Reshaping a minibinder against a DUF4440 domain-containing protein

A phenylalanine, set in a strand between a pair of leucines and a proline, was the most distinctive residue of the site on this DUF4440 domain-containing protein. The binder was a helical miniprotein of 63 residues. Every verdict on binding came from a computed assessment of a modelled interface, so neither structures nor outcomes were measured.

Target sequence: MAAKIIEAIRGLERERFRAMVDGDGQSLDTLLAENVSYVHTNGKRETKRQFIDGIVAGRRRYRQIEVQSQDVLPVGRETCVVTGRALIEMEANNGALLFPIAYTAIHTQADGQWRLIAWQATRCAIE

Starting binder: NRFTRASFEIFRRNVRSYFPGDKVSEDLLEEIETLFDQGGEVSPALQARIDPIADRLFGLMSV

Modelled complex:
């Protein structure tokens, strides 16, 4: 049971990052809880709508999100905590900027539907 | 040591992407590269020149 939850959550993490890179607002709408707390690496907090709108409108464009490490921890049957490191490539004026992050993502589920309820990322060094 | 060659490689890529062809930035990058090629470490004085640039570049991005 835990192994199936862990694999499902890893899959949802991959899908969220893909949707961010592709600007896929419909997938993001499905993956995020309505009351998600999304805290970016620069400390900006966004609601679900603000986060999705920024990506769909092209104000935030990701070229690549490469997960470098990821630990998935089920907590009971309705919560899963993900901690990880990723290398992020985003569009900028003259090209793309690349930098590493460390992050925590929390998923909750109701009736088998897992959704992201919290994201918090911070700047980190490459290890 | 916080500022490693791996961190420098990312920093250099970002500086060149955001400040293409800027002589002051290129001179800084060359100074850092020469230091690492000689087996040195970034001094506090050199770090003080790097940090404002790194902080500005980081402030342009969010995820």
């Amino acid at each position: 049971m835990a192994a199936k939850i862990i694999e499902a959550i890893r899959g949802l993490e991959r899908e969220r990052f893909r949707a961010m890179v592709d600007g896929d607002g419909q997938s993001l709408d499905t993956l995020l809880a309505e009351n998600v707390s999304y805290v970016h690496t620069n400390g900006k907090r966004e609601t679900k709508r603000q986060f999705i709108d920024g990506i769909v409108a092209g104000r935030r464009r990701y070229r690549q999100i490469e997960v470098q490490s990821q630990d998935v921890l089920p907590v009971g049957r309705e919560t899963c905590v993900v901690t990880g490191r990723a290398l992020i490539e985003m569009e900028a004026n003259n090209g793309a900027l690349l930098f590493p992050i460390a992050y925590t993502a929390i998923h909750t589920q109701a009736d088998g539907q897992w959704r992201l309820i919290a994201w918090q990322a911070t700047r980190c060094a490459i290890e | 040591n916080r500022f490693t060659r791996a961190s420098f490689e990312i920093f250099r890529r970002n500086v060149r992407s955001y400040f293409p062809g800027d002589k002051v930035s290129e001179d800084l990058l060359e100074e850092i590269e020469t230091l690492f090629d000689q087996g040195g470490e970034v001094s506090p004085a050199l770090q003080a020149r790097i940090d404002p640039i790194a902080d500005r570049l980081f402030g342009l991005m969010s995820v």

That phenylalanine was the target's Phe99. At the start, binder helix 1 ran beside target residues 94 to 98 and Ile126, helix 3 met target Leu97, Phe99 and Arg123, and the C-terminal tail reached target His40 and Thr41. Each variant was made from the best design so far, the incumbent, and compared with it.

1. Phe58Trp, in binder helix 3, outperformed the starting design in silico. The phenylalanine had rested against target Thr41, Phe99 and Arg123. Tryptophan kept those partners and added Pro100 and Ile101, so its larger ring probably filled this mostly nonpolar patch more completely. The tail also shifted, with binder Ser62 gaining a hydrogen bond to target Asn42. Trp58 was carried forward.

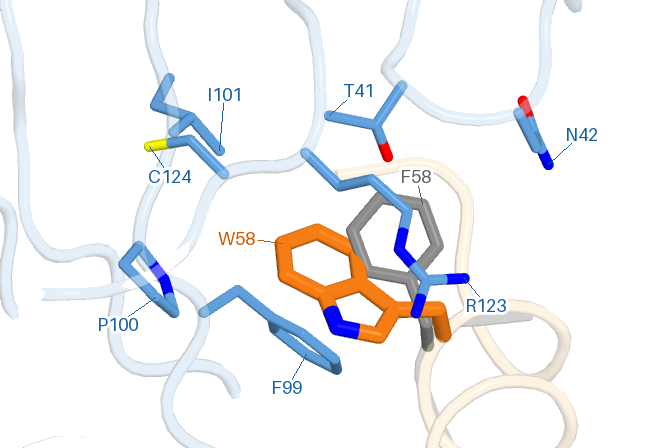
Phe58Trp near target Thr41, Phe99, Pro100, Ile101 and Arg123, with the old side chain gray, the new one orange and target residues blue. Throughout, dashed lines are the polar contacts of just the one model drawn; a bond that most other predictions lack is treated as absent in the text.

2. With Arg13Ala and Ala54Tyr, predicted affinity decreased sharply. Arg13, in binder helix 1, had formed a salt bridge with target Glu89 and lain against Leu98, whereas alanine made no lasting contact. In helix 3, Tyr54 leaned on target Arg123, which Ala54 had only grazed. Losing the arginine was the likelier cause, although the changes were not separated. Both were dropped.

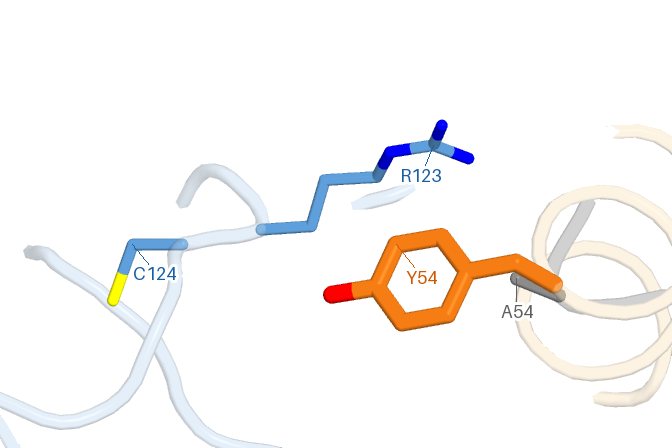
Ala54Tyr beside target Arg123 and Cys124.

3. Met61Val, in the binder's tail, came out ahead in the prediction and joined the incumbent. Methionine had touched target Met90, Ala92 and Phe99. Valine gave up Ala92 but held the others, and neighbouring binder Leu60 gained contact with target Leu97. A compact, branched side chain may have offered enough hydrophobic surface while letting the tail settle more easily.

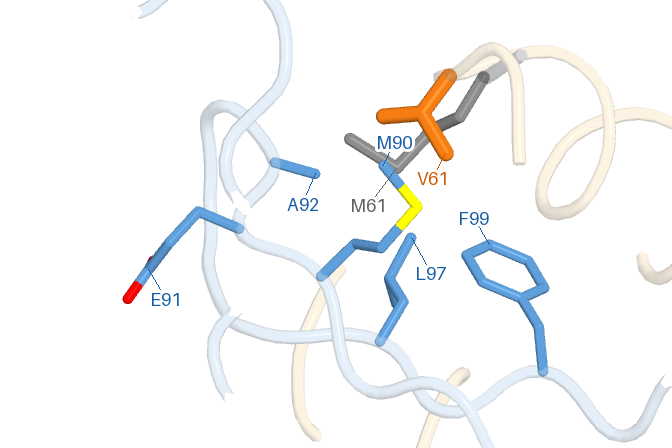
Met61Val among target Met90, Ala92, Leu97 and Phe99.

4. The variant carrying Tyr18Trp and Val61Ser scored below the incumbent in the prediction and was discarded. At the end of binder helix 1, Trp18 kept the tyrosine's contacts with target Ala92 and Asn94 and added Asn93, but lost the backbone hydrogen bond to Asn94. Ser61 still met target Met90 and Phe99, now with a small polar group. Either change could have been responsible.

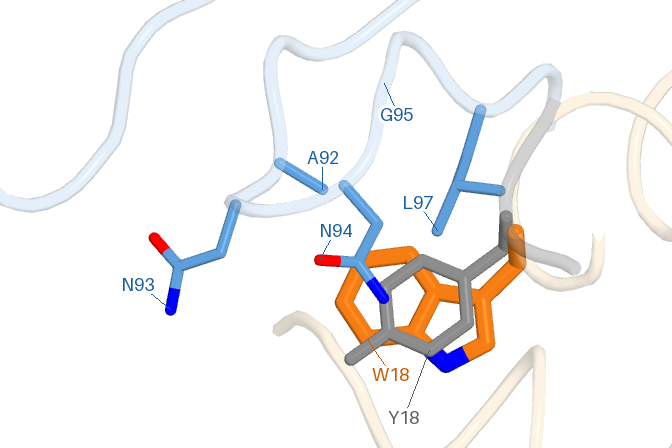
Tyr18Trp next to target Ala92, Asn93, Asn94 and Leu97.

5. Val61Ser alone was predicted to bind more weakly. Serine stayed against target Met90 but lost Phe99, and a new backbone hydrogen bond from binder Ser62 to target Arg60 did not make up the difference. A hydroxyl was probably a poor substitute for valine's methyl groups between these nonpolar neighbours. This change could also have accounted for the previous result. Val61 stayed.

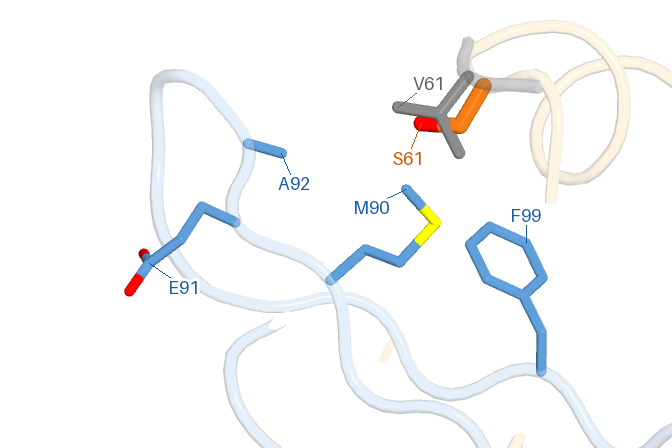
Val61Ser facing target Met90, Ala92 and Phe99.

6. Trp58Glu underperformed badly in silico. Glutamate still touched target Phe99 and Arg123, and made a backbone hydrogen bond to the latter, but Thr41, Pro100 and Ile101 were out of reach. Binder Asp55 also lost its salt bridge to Arg123, and binder Ser62 its bond to target Asn42. A small charged group apparently could not replace a broad ring here, so Trp58 remained.

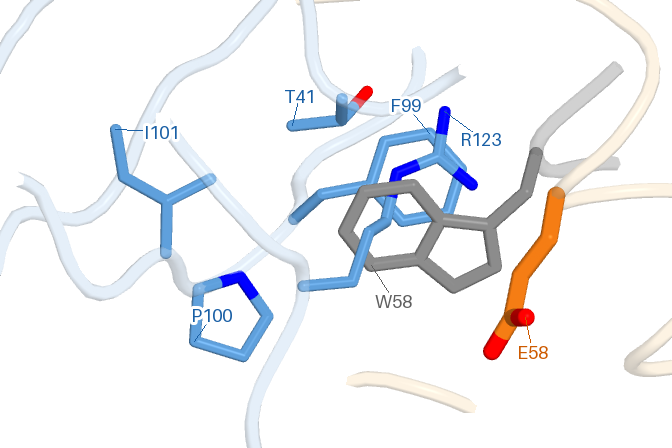
Trp58Glu with target Thr41, Phe99, Pro100, Ile101 and Arg123.

7. Leu57Met with Val63Phe left predicted affinity about level. In binder helix 3, Met57 made firmer contact with target Leu97. The terminal Phe63 reached a hydrophobic cluster including target Phe17, Met20, Tyr62, Ile65, Ile101 and Trp119, well beyond the valine's range. However, binder Trp58 lost target Thr41 and Ile101, and binder Ile10 lost target Pro100. Gains and losses may have cancelled, and neither change was kept.

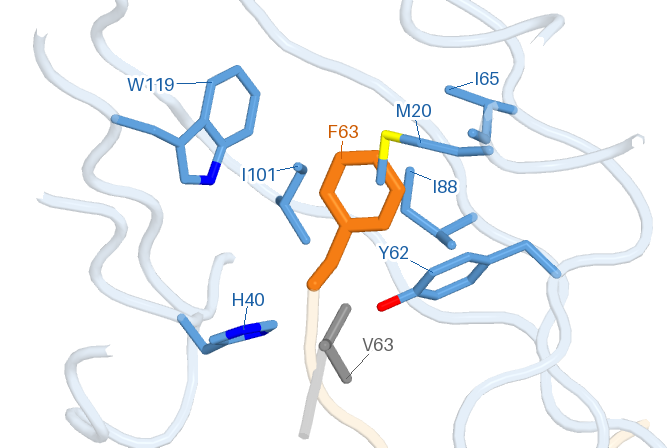
Val63Phe among target Met20, Tyr62, Ile65, Ile88, Ile101 and Trp119.

8. Ser17Pro plus Leu57His fell far behind in the prediction and was set aside. Ser17, in binder helix 1, had hydrogen-bonded to the backbone of target Ala96. Proline had no donor to offer, merely brushed that stretch and may have distorted the helix, and binder Tyr18 lost its backbone bond to target Asn94. His57 lay against target Leu97. The proline was the more plausible culprit, but it was not tested alone.

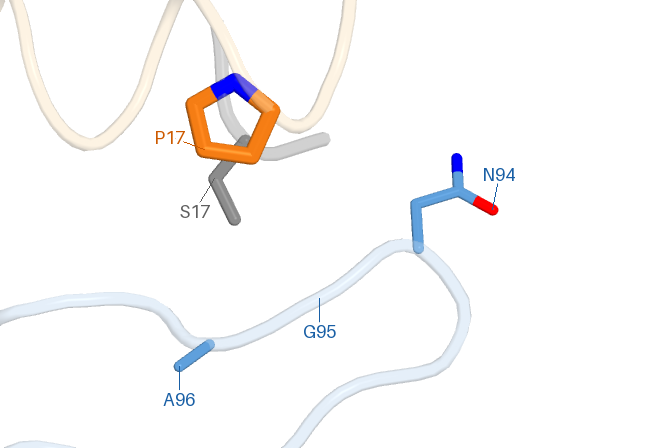
Ser17Pro alongside target Asn94, Gly95 and Ala96.

9. Tyr18Gln and Ser62Asp together were predicted to bind more tightly, and both entered the incumbent. Gln18 kept the backbone bond to target Asn94 and traded the tyrosine's packing for a hydrogen bond to the Gly95 backbone and contact with Leu97. In the tail, Asp62 retained the serine's contacts with target His40 and Asn42 and added salt bridges to Lys44 and Arg60. An acid suited that basic corner, though the credit could not be divided.

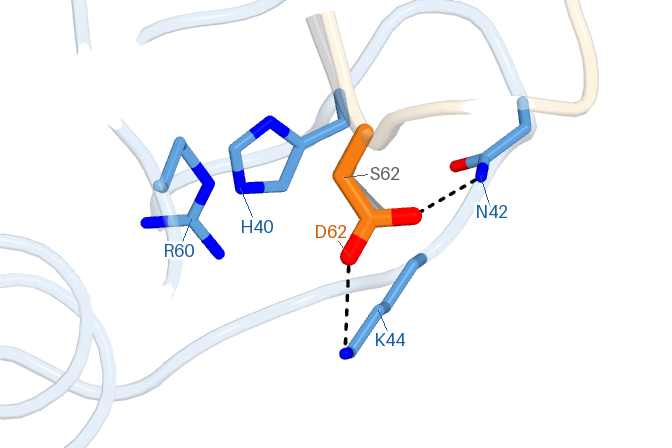
Ser62Asp near target His40, Asn42, Lys44 and Arg60.

10. Predicted affinity increased with Ala54Glu and Leu57Ile, both in binder helix 3. Ile57 sat against target Leu97 and Phe99, which leucine had only skimmed. Glu54, like the alanine, hardly reached target Arg123 and formed no salt bridge. The contacts pointed to better hydrophobic fit from isoleucine, but a longer-range attraction from glutamate could not be excluded. Both were carried forward.

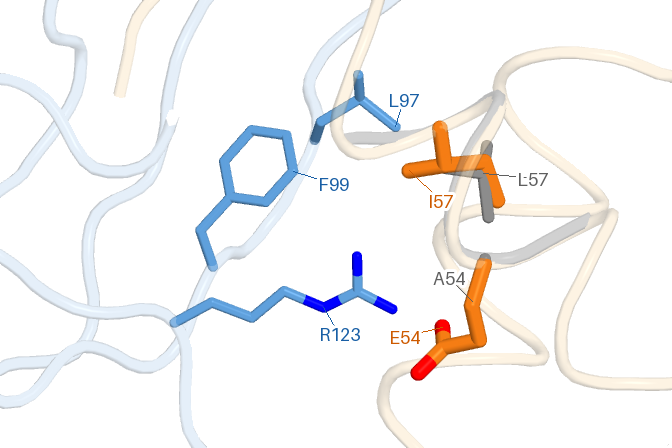
Leu57Ile and Ala54Glu with target Leu97, Phe99 and Arg123.

11. Ala6Lys with Leu60Val made no clear difference in silico. In binder helix 1, Ala6 had been at the fringe of target Ile126, while lysine reached the backbone of Glu127 with a hydrogen bond. Val60 touched target Leu97 as leucine had, and binder Asp62 lost its backbone bond to target Arg60. A bond to the target's last, possibly mobile residue may have been worth little. The incumbent stood.

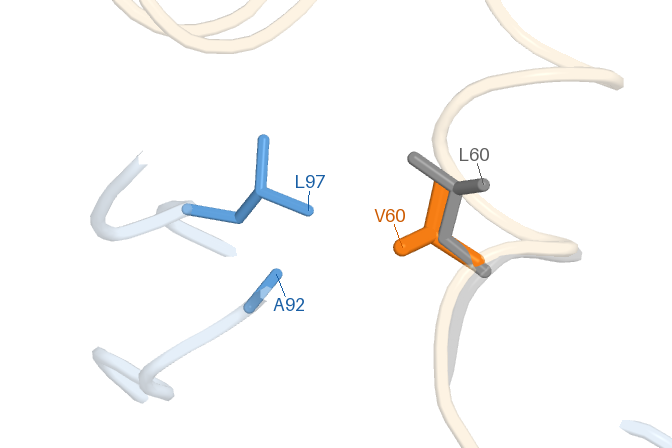
Leu60Val beside target Ala92 and Leu97.

12. Glu54Ala combined with Trp58Glu was predicted to bind far more weakly. Ala54 gave up only a marginal contact with target Arg123. Glu58 formed a salt bridge to that arginine but lost target Thr41, Phe99, Pro100 and Ile101. Since Trp58Glu alone had already been costly, the missing ring was probably the main cause, and the new charge pair did not compensate. Neither change was retained.

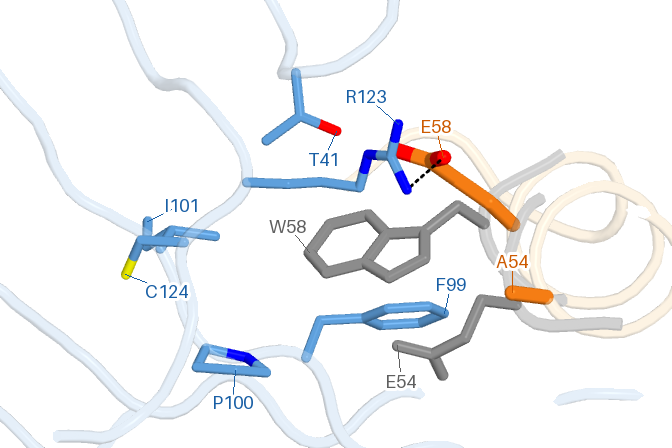
Trp58Glu and Glu54Ala near target Thr41, Phe99, Pro100, Ile101 and Arg123.

13. Ala6Asp and Val61His underperformed the incumbent in silico and were dropped. Asp6 remained as peripheral to target Ile126 as alanine had been. His61 kept target Phe99, exchanged Met90 for Leu97 and made a backbone hydrogen bond to Asn42. Meanwhile binder Gln18 lost its hold on target Asn94, Gly95 and Leu97. The bulkier, more polar histidine may have displaced that end of helix 1, although its effect was not isolated.

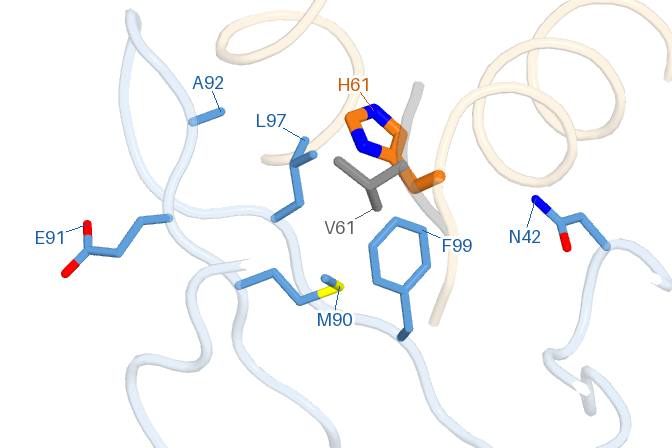
Val61His among target Asn42, Met90, Leu97 and Phe99.

14. Trp58Phe, restoring the starting residue, came out far behind in the prediction. The smaller ring reached target Phe99 and Arg123 but not Thr41, Pro100 or Ile101. Binder Asp62 also lost its backbone bond to target Arg60 and sat close to the like-charged Glu46. Being aromatic was apparently not enough, and tryptophan's breadth may have helped position the tail too. Trp58 was kept.

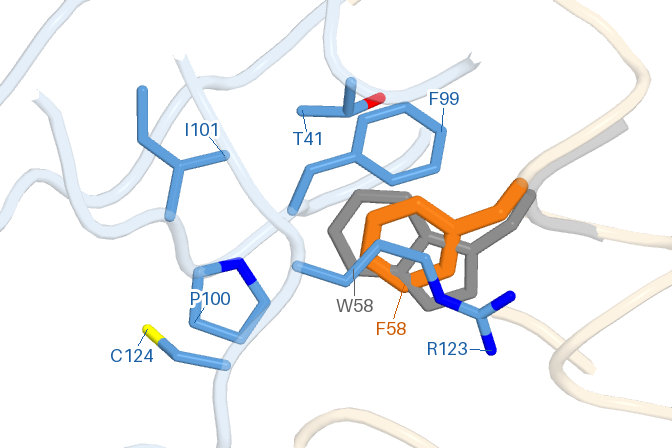
Trp58Phe against target Thr41, Phe99, Pro100, Ile101 and Arg123.

15. Asp62Lys decreased predicted affinity. Lysine still touched target His40 and found a salt bridge with Glu46, but it forfeited the aspartate's bonds to Asn42, Lys44 and Arg60 and put a positive charge near Arg60. The reversal suggested that this corner favored an acid despite the nearby glutamate. Asp62 stayed in the binder.

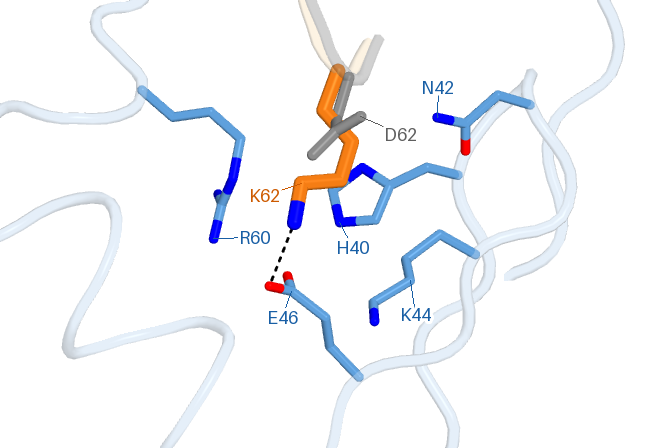
Asp62Lys with target His40, Asn42, Lys44, Glu46 and Arg60.

16. Gln18Glu was roughly even with the incumbent in the prediction and was not adopted. Glutamate kept the backbone bond to target Asn94 and added hydrogen bonding and packing with that same residue, in place of Gly95 and Leu97. Binder Asp62 also lost its bonds to target Arg60. Position 18 seemed to accept either polar arrangement, so the bond to Gly95 did not look essential.

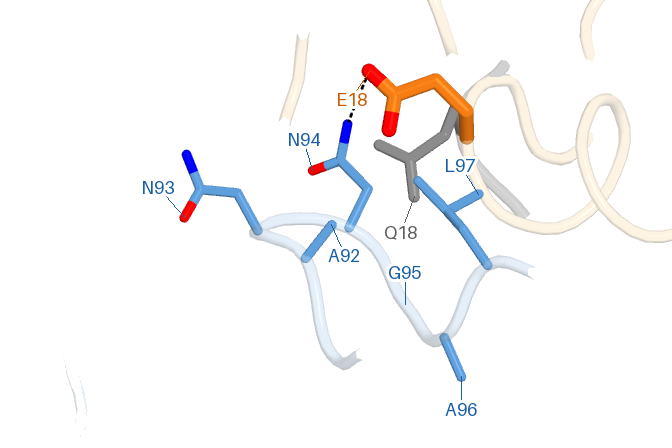
Gln18Glu beside target Asn94, Gly95 and Leu97.

17. After Ser7Gln, in binder helix 1, predicted affinity was essentially unchanged. Glutamine lay against target Ala125 and Ile126, which serine had scarcely reached, while binder Ile10 lost contact with target Pro100. Extra contact at this edge may have been worth little, or was offset by that loss. Ser7 remained.

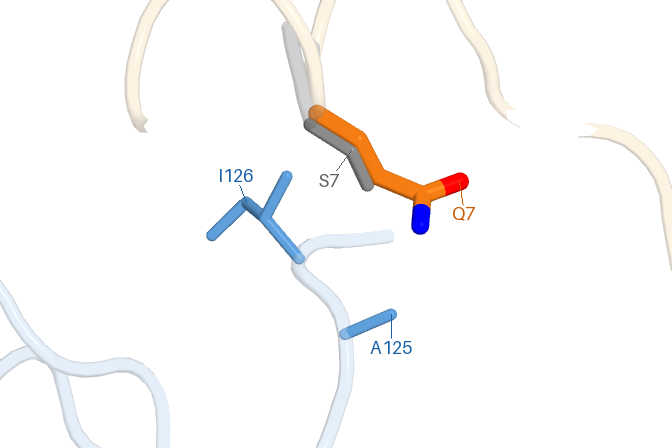
Ser7Gln next to target Ala125 and Ile126.

18. Asn14Val with Asp62Gln scored far below the incumbent in the prediction. The complex could not be modelled reliably, so the new contacts were unknown. Asn14, in binder helix 1, had touched target Leu97 and Leu98 and hydrogen-bonded to the Leu98 backbone, which a valine side chain could not do. Glutamine removed the charge that had paired with target Lys44 and Arg60. Either loss may have mattered, and both changes were discarded.

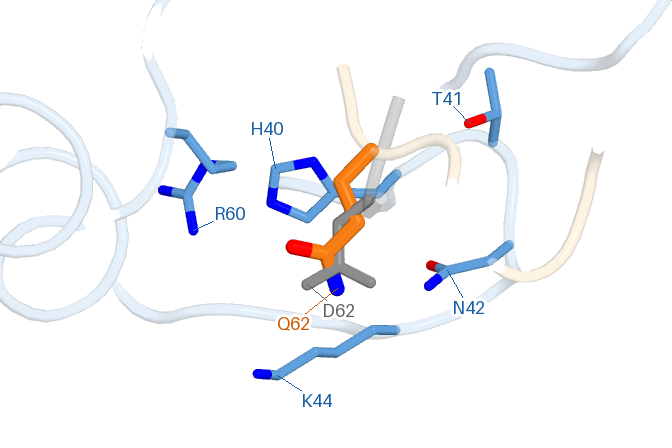
Asp62Gln near target His40, Asn42, Lys44 and Arg60.

The best design overall was variant 10, carrying Tyr18Gln, Ala54Glu, Leu57Ile, Trp58 in place of phenylalanine, Met61Val and Ser62Asp. It came out far ahead of the start in the prediction, and its interface was modelled with confidence.

Final binder: NRFTRASFEIFRRNVRSQFPGDKVSEDLLEEIETLFDQGGEVSPALQARIDPIEDRIWGLVDV

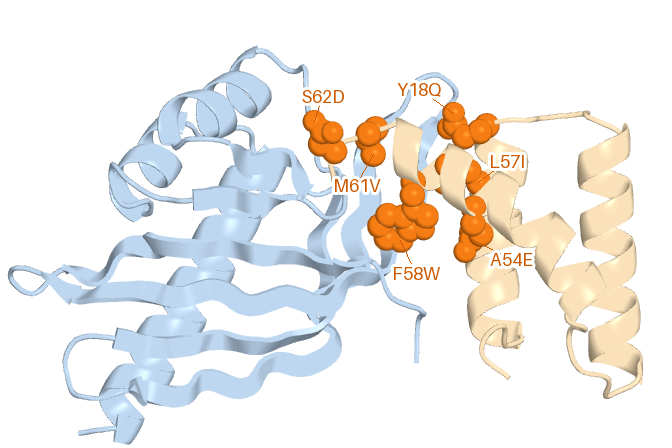
The whole final complex, with the target pale blue, the binder pale orange and the side chains that differ from the start as orange spheres.

The predictions favored a hydrophobic center around target Phe99. The clearest preference was for tryptophan at binder position 58, spanning target Thr41, Phe99, Pro100, Ile101 and Arg123. Beside it, they favored a compact nonpolar residue at 61, with valine against target Met90 and Phe99. Isoleucine at 57 fitted target Leu97 and Phe99, though it was tested only together with Glu54.

Around that center, the favored design placed an acid at binder 62, facing target Lys44 and Arg60, and paired binder Asp55 with target Arg123. In helix 1, it kept Arg13 opposite target Glu89, with Asn14 and Ser17 bonding to the backbone of target Leu98 and Ala96. The evidence for those helix 1 residues came from paired changes only. Binder position 18 accepted glutamine or glutamate, and added contacts from positions 6, 7 and 63 brought no net predicted gain.

The predictions argued against a smaller or charged residue at binder 58, a polar one at 61, a positive charge at 62 and, less certainly, any change that stripped helix 1 of its salt bridge or its hydrogen bonds to the target's backbone.